# Nanobody design against a virulence factor domain-containing protein

This site on a virulence factor domain-containing protein mixes acidic helical residues, basic side chains on strands and loops, and exposed aromatic rings. A binder has to cover the nonpolar surface while compensating any charges it takes out of water.

Target sequence: MAEITVVYWRDIPAQVIVGKGRRGSKAVLPERFEQAIDRCAMKIGAKDSDAYLSEWRKVPSGTAEGDPDAVAKETAERLDSEHGPDVIRVLIANDGWAKSA

Starting nanobody: QVQLVESGGGLVQAGGSLRLSCAASGRTSRTASLGWFRRAPGKEREFVATIMTRIGRTFYTDSVKGRFTISRDHAKNTVSLQMNSLRPEDTAVYYCAATEDAASFTKVEDIDYWGQGTRVTVSA

Folding the sequences together gives this model.
């Protein structure tokens, strides 16, 4: 069994990792997610600094059996479908954070 | 797998400039960042600069900001490091480095692929 990890900048997802280390399978979300992260980072002045890097989070998101590359890709596709243009626009408006609860 | 081959190292006088290149080949589509580390005599390998391959955002260690410029030629799958105003303390073996991790690229343990290194010597 391999762990599923989702990589976020604040609350914007960017990448899925299945497994650990150099042998872990990785899938990146579509480019618009990194573009959204970049927009937020520029708005708050966290462009090329440790402040930008400190906002990255690796969030455990369960475990899986089967082909790790396929699990990573499928997880990334599900995250993509959950974060349509309207959802991303809200995240950008809230400086990368999901709505305040 | 990704193969990284550096070129452009050499001897240069302080105040001078040098341009390093790194050619990436193999399964490069999953690379999240491509950049440079260096190892000075008697020190550990340290982060110098990187470029995020999809959005082009660049990152530099503080000691090289304003002097070094990283750039990428996507068509040739190469990354270059233009090093200006070189100082003796920039003397090091420079390693091309790539990661498939979008969040982690400034530490040695974050790097998935390394080049063989190219030596840069800056004389007083």

All structures and outcomes here are predictions, with no affinity measurements behind them. Numbering is sequential along each chain, not by an antibody scheme. Each mutant is built on and compared with the baseline, the best nanobody so far.

## 1. Position 55

With phenylalanine in place of Ile55, predicted affinity falls sharply. This CDR2 isoleucine rests against the target's helical Glu34 and Asp38, and the mutant cannot be placed reliably. The ring may be too bulky for that spot.

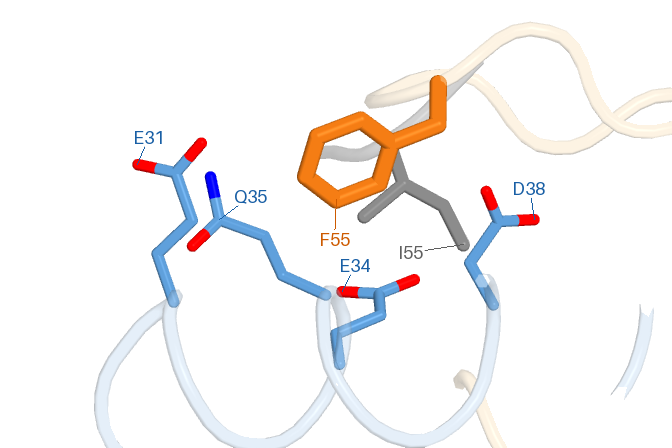
Phenylalanine (orange) in place of Ile55 (gray), with target Glu31, Glu34, Gln35 and Asp38 in blue. These views use one predicted model apiece and draw its polar contacts as dashes; a bond that most other predictions lack is treated as absent in the text.

## 2. Position 57

Histidine in place of Arg57 is strongly disfavored by the calculation. The CDR2 arginine forms a salt bridge with target Asp38, which the shorter, mostly neutral histidine probably cannot reproduce. No dependable binding mode emerges.

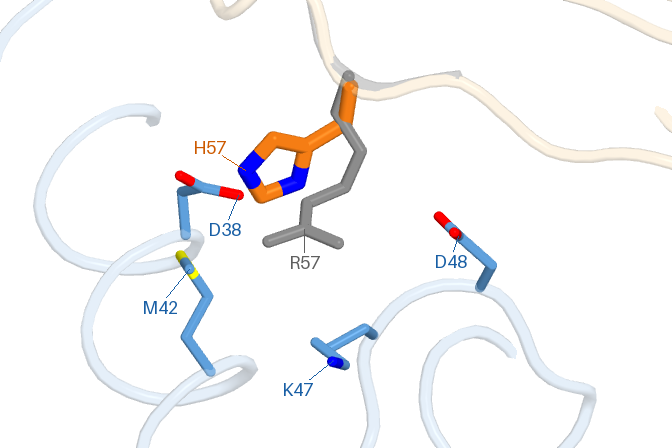
Histidine in place of Arg57, overlaid on the baseline pose, with target Asp38, Met42, Lys47 and Asp48.

## 3. Position 103

With aspartate in place of Ala103, predicted affinity rises sharply. The CDR3 alanine touches target Trp56, while aspartate keeps that contact, reaches Val7 and pairs with Lys58. Binder Asp101 switches from Lys58 to the target's Arg22 and Lys26, and binder Arg57 meets target Met42. A small polar side chain seems to suit this basic neighborhood. This mutant becomes the baseline.

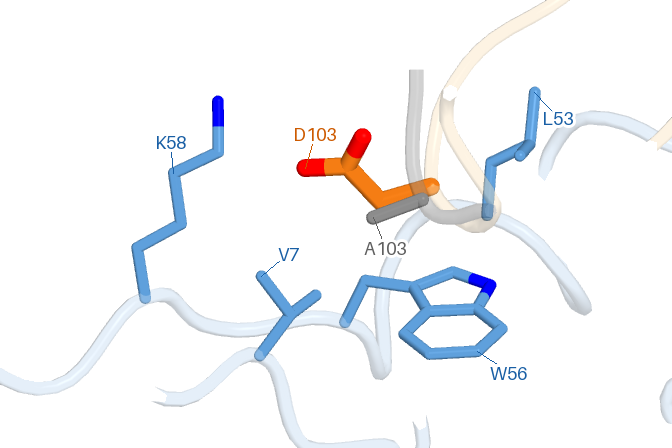
Aspartate in place of Ala103, with target Val7, Trp56 and Lys58.

## 4. Positions 54, 99 and 103

Tyrosine in place of Arg54, histidine in place of Thr99 and tyrosine in place of Asp103 are together expected to hurt badly. Tyr54 lies against target Glu31 and Glu34 but lacks arginine's salt bridge to Glu34 and hydrogen bond to the Leu29 backbone. Tyr103 reaches target Ile17 but gives up the charge pairing with Lys58. His99, like threonine, only grazes target Arg22. CDR3 also loses its backbone hydrogen bonds to target Gln15. Trading polar bonds for bulk is a plausible cause, though no single change can be blamed.

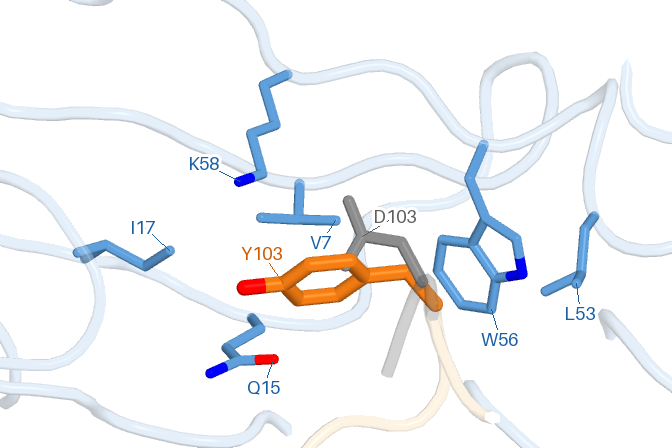
Tyrosine in place of Asp103, with target Val7, Ile17, Trp56 and Lys58.

## 5. Position 99

Serine in place of Thr99 is expected to reduce affinity greatly. Threonine only brushes target Arg22 and serine has no lasting contact, so direct contacts explain little. Elsewhere, binder Asp101 loses target Arg22, and the CDR2 contacts rearrange. Threonine's methyl group may help hold CDR3 in shape.

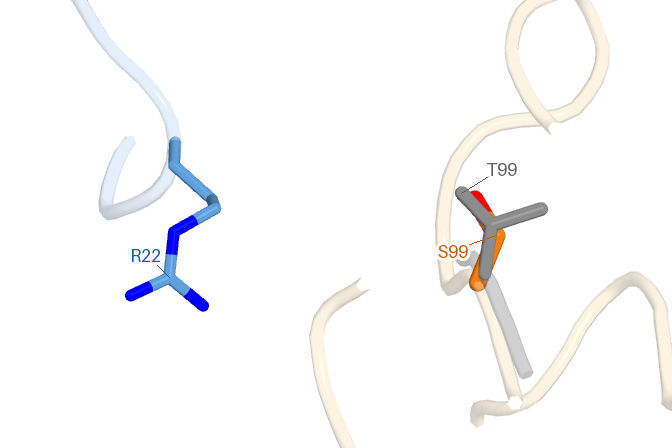
Serine in place of Thr99, with target Arg22.

## 6. Positions 55, 100 and 101

Phenylalanine in place of Ile55, arginine in place of Glu100 and isoleucine in place of Asp101 lower predicted affinity steeply. Phe55 touches target Glu31 instead of Asp38. Arg100 exchanges a backbone hydrogen bond to target Gln15 for bonds to Arg22, Gly24 and Lys26. Ile101 leans on target Ile17 and Arg22 but cannot keep aspartate's salt bridges. Phe55 was already disfavored alone, so the other changes are hard to judge.

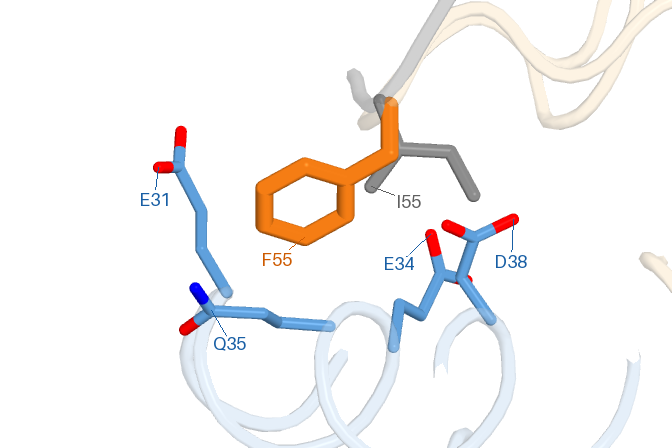
Phenylalanine in place of Ile55, with target Glu31, Glu34, Gln35 and Asp38.

## 7. Position 52

Leucine in place of Met52 is favored by the calculation. The CDR2 methionine hardly reaches target Glu34, whereas leucine sits against target Tyr52. Covering part of that ring with a nonpolar side chain probably accounts for the gain. Leu52 joins Asp103 in the baseline.

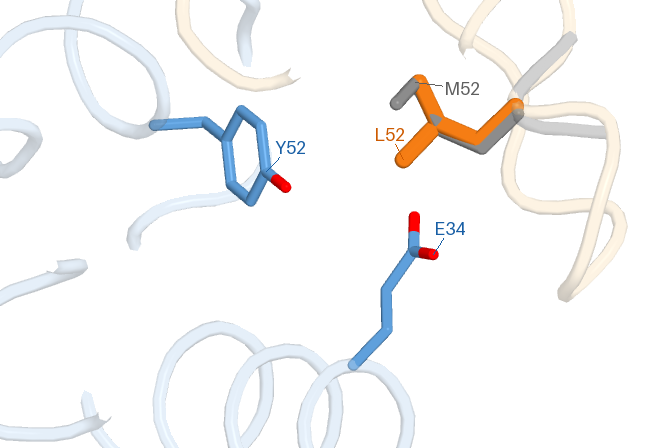
Leucine in place of Met52, with target Glu34 and Tyr52.

## 8. Positions 101, 103 and 108

Asparagine in place of Asp101, serine in place of Asp103 and proline in place of Val108 leave predicted affinity about level. The salt bridges to target Arg22, Lys26 and Lys58 disappear, although Ser103 still touches target Trp56. Position 108 makes no stable contact either way, and binder Ile111 gains a backbone hydrogen bond to target Arg22. Small neutral polar residues can apparently stand in for the aspartates in this combination. The baseline is kept.

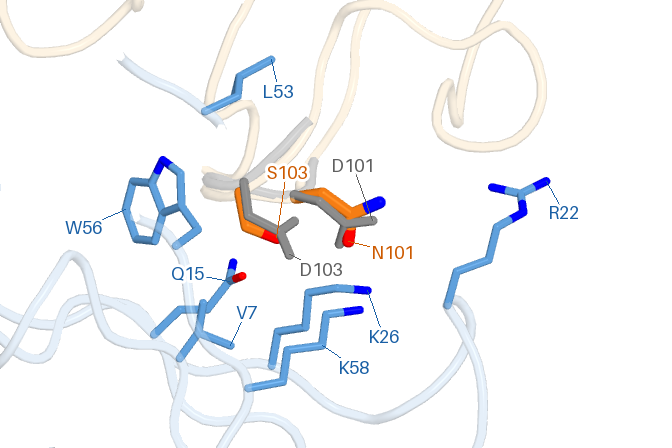
Serine in place of Asp103 and asparagine in place of Asp101, with target Arg22, Lys26, Trp56 and Lys58.

## 9. Positions 54, 57 and 59

Threonine in place of Arg54, lysine in place of Arg57 and asparagine in place of Phe59 are heavily disfavored by the calculation. In the baseline, the arginines pair with target Glu34 and Asp38, and the phenylalanine covers target Lys47, Asp48, Ser49 and Tyr52. The mutant has no credible bound position, perhaps because so much of the CDR2 surface changes at once.

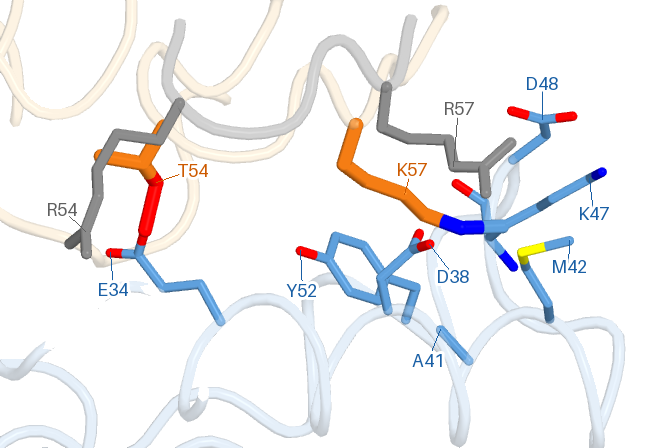
Threonine in place of Arg54 and lysine in place of Arg57, with target Glu34, Asp38 and Met42.

## 10. Position 55

Arginine in place of Ile55 is expected to hurt considerably. It lies along target Glu34 and Asp38, as isoleucine does, and adds Gln35, but forms no salt bridge. Binder Glu100 and Ala102 lose their backbone hydrogen bonds to target Gln15. Size seems to matter more here than complementary charge.

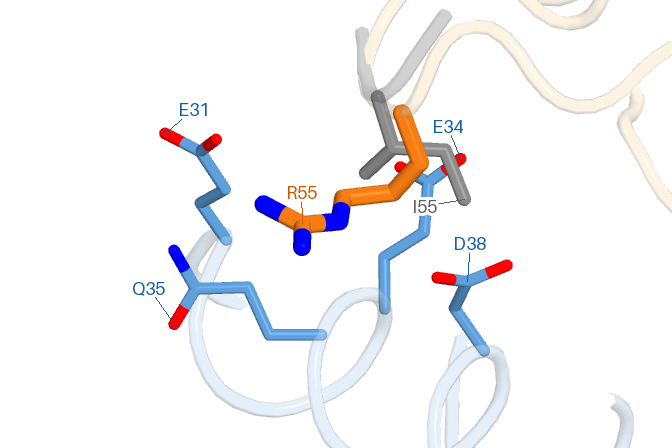
Arginine in place of Ile55, with target Glu34, Gln35 and Asp38.

## 11. Positions 55, 101 and 102

With threonine in place of Ile55, serine in place of Asp101 and valine in place of Ala102, predicted affinity is essentially unchanged. Threonine, branched like isoleucine, preserves the contacts with target Glu34 and Asp38. Ser101 gives up the salt bridges to target Arg22 and Lys26, while Val102 adds contact with target Val7. Losses and gains may cancel, and none of these changes is carried forward from this mutant.

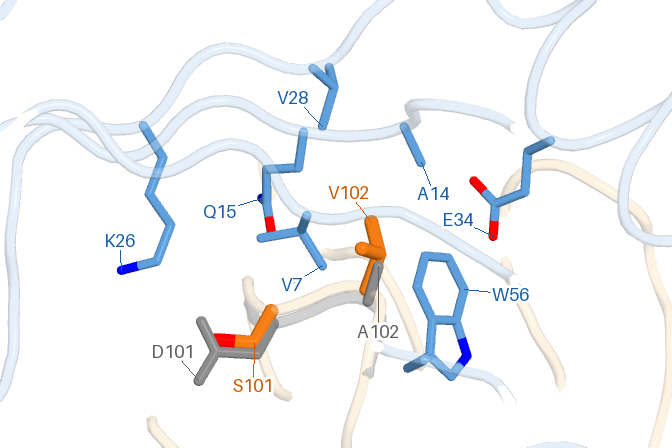
Valine in place of Ala102 and serine in place of Asp101, with target Val7, Gln15, Lys26 and Trp56.

## 12. Position 59

Isoleucine in place of Phe59 brings a large fall in predicted affinity. The ring spans target Lys47, Asp48, Ser49 and Tyr52, and without it the binding geometry is uncertain. Hydrophobicity alone appears insufficient where a broad, flat side chain fits.

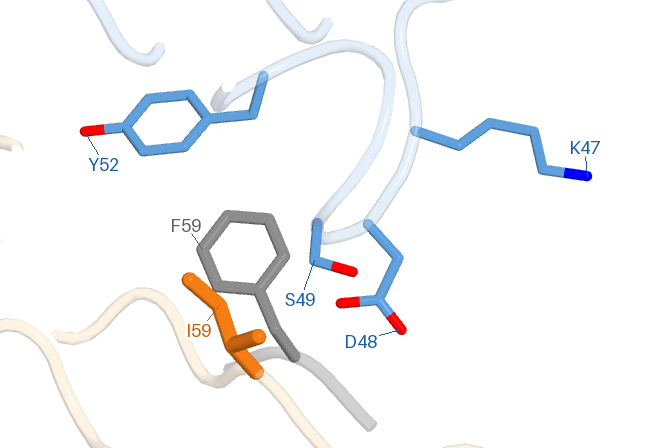
Isoleucine in place of Phe59, with target Lys47, Asp48, Ser49 and Tyr52.

## 13. Positions 59, 101 and 111

Lysine in place of Phe59, serine in place of Asp101 and aspartate in place of Ile111 are expected to reduce affinity severely. They remove the ring beside target Tyr52, the carboxylate paired with Arg22 and Lys26, and a side chain that skims Arg22. No reliable complex results. Losing Phe59 is the likeliest cause, given the previous mutant.

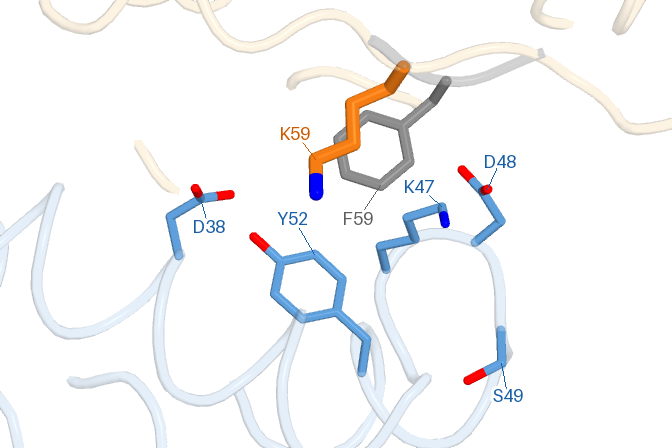
Lysine in place of Phe59, with target Lys47, Asp48, Ser49 and Tyr52.

## 14. Positions 30, 55 and 103

With glycine in place of Arg30, threonine in place of Ile55 and alanine in place of Asp103, predicted affinity falls far below the baseline. CDR1 loses a faint contact with target Lys26, while Thr55 stays on the target helix. Ala103 keeps target Trp56 but loses Val7 and Lys58, and polar bonds to target Gln15, Lys26 and Leu29 also vanish. Undoing the favored change at 103 probably contributes.

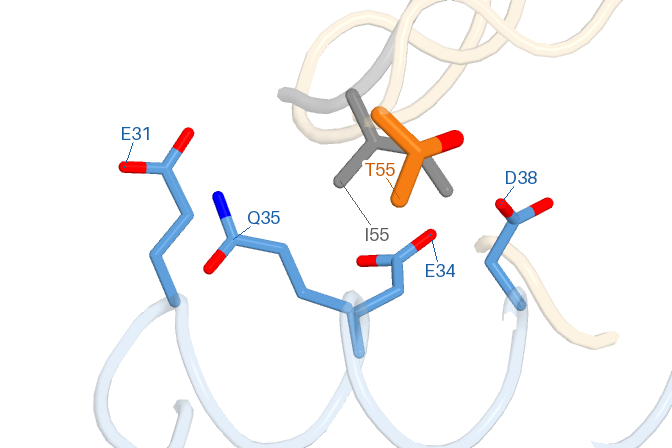
Threonine in place of Ile55, with target Glu34, Gln35 and Asp38.

## 15. Positions 52, 102 and 111

Arginine in place of Leu52, valine in place of Ala102 and methionine in place of Ile111 are expected to enhance affinity. Arg52 trades leucine's contact with target Tyr52 for a salt bridge to Glu34, taking over from binder Arg54. Val102 retains alanine's contacts with target Gln15 and Trp56 and extends to Val7. Met111, like isoleucine, scarcely meets target Arg22. The charge pair or the fuller nonpolar contact could be responsible, and all three changes enter the baseline.

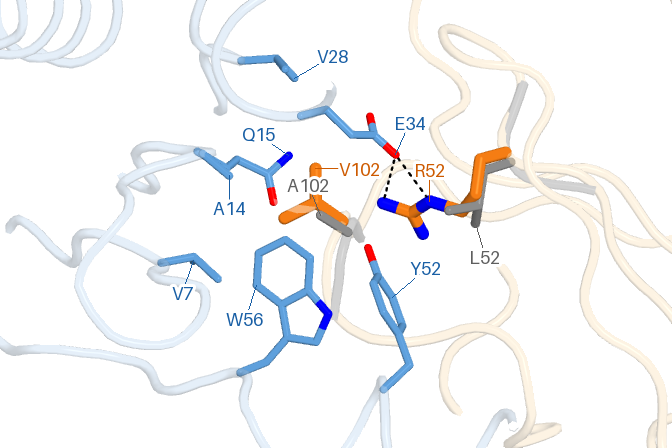
Valine in place of Ala102 and arginine in place of Leu52, with target Val7, Gln15, Glu34, Tyr52 and Trp56.

## 16. Position 59

Glutamate in place of Phe59 is strongly disfavored by the calculation. It leaves target Asp48 and Tyr52 for Leu53, while binder Phe105 and Thr106 lose contact with target Ser49 and Leu53, respectively. A carboxylate probably covers this patch poorly and may be repelled by Asp48.

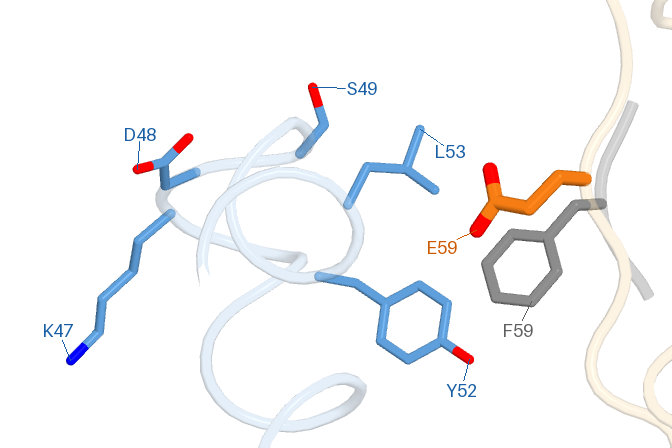
Glutamate in place of Phe59, with target Asp48, Tyr52 and Leu53.

## 17. Position 100

Histidine in place of Glu100 makes little difference to predicted affinity. Either residue bonds to target Gln15 through its own backbone, which may explain the tolerance. The baseline keeps Glu100.

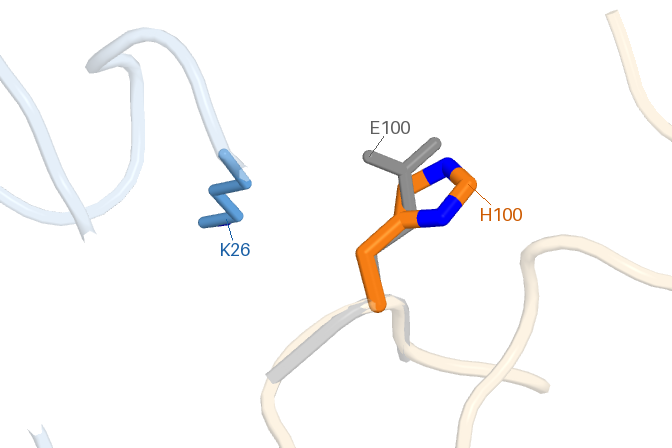
Histidine in place of Glu100, with target Lys26.

## 18. Positions 52, 59 and 105

Asparagine in place of Arg52, methionine in place of Phe59 and leucine in place of Phe105 are expected to hurt greatly. Asn52 replaces the salt bridge to target Glu34 with a hydrogen bond. Met59 loses target Asp48 and lies on Ser49, Tyr52 and Leu53. Phe105 covers that same patch in the baseline, but Leu105 hardly reaches it. Losing the rings is a plausible cause, though the changes are not separated.

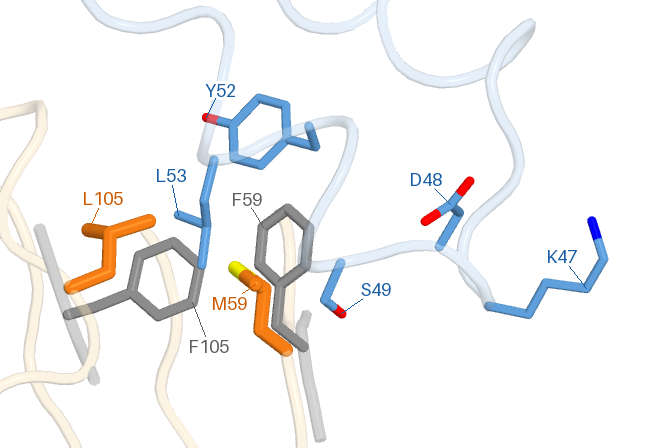
Methionine in place of Phe59 and leucine in place of Phe105, with target Asp48, Ser49, Tyr52 and Leu53.

## What this target wants from a binder

Mutant 15 is the best design overall, with a confidently modelled interface and a predicted affinity far above the start. It carries arginine in place of Met52, valine in place of Ala102, aspartate in place of Ala103 and methionine in place of Ile111.

Final nanobody: QVQLVESGGGLVQAGGSLRLSCAASGRTSRTASLGWFRRAPGKEREFVATIRTRIGRTFYTDSVKGRFTISRDHAKNTVSLQMNSLRPEDTAVYYCAATEDVDSFTKVEDMDYWGQGTRVTVSA

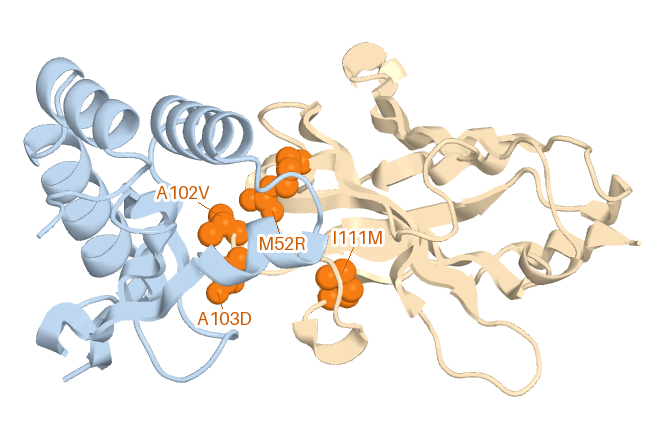
The final complex, with the target pale blue, the binder pale orange and side chains that differ from the start as orange spheres.

In CDR2, the predictions favor arginines facing the target's acidic helix: Arg57 at target Asp38 and, with support only from combined changes, Arg52 at Glu34 and Arg54 at Leu29 and Glu31. They also favor a compact branched residue at 55 and phenylalanine at 59, which joins Phe105 of CDR3 around target Tyr52.

In CDR3, they favor threonine at 99, a small nonpolar residue at 102 with its backbone bonded to target Gln15, and a small polar residue at 103, where aspartate near target Lys58 has the clearest support. Binder Asp101 and Asp112 meet the basic patch around target Arg22, although the charge at 101 appears dispensable in some combinations.

The calculations argue against bulky residues at 55, histidine at 57, serine at 99, alanine at 103 and giving up the ring at 59.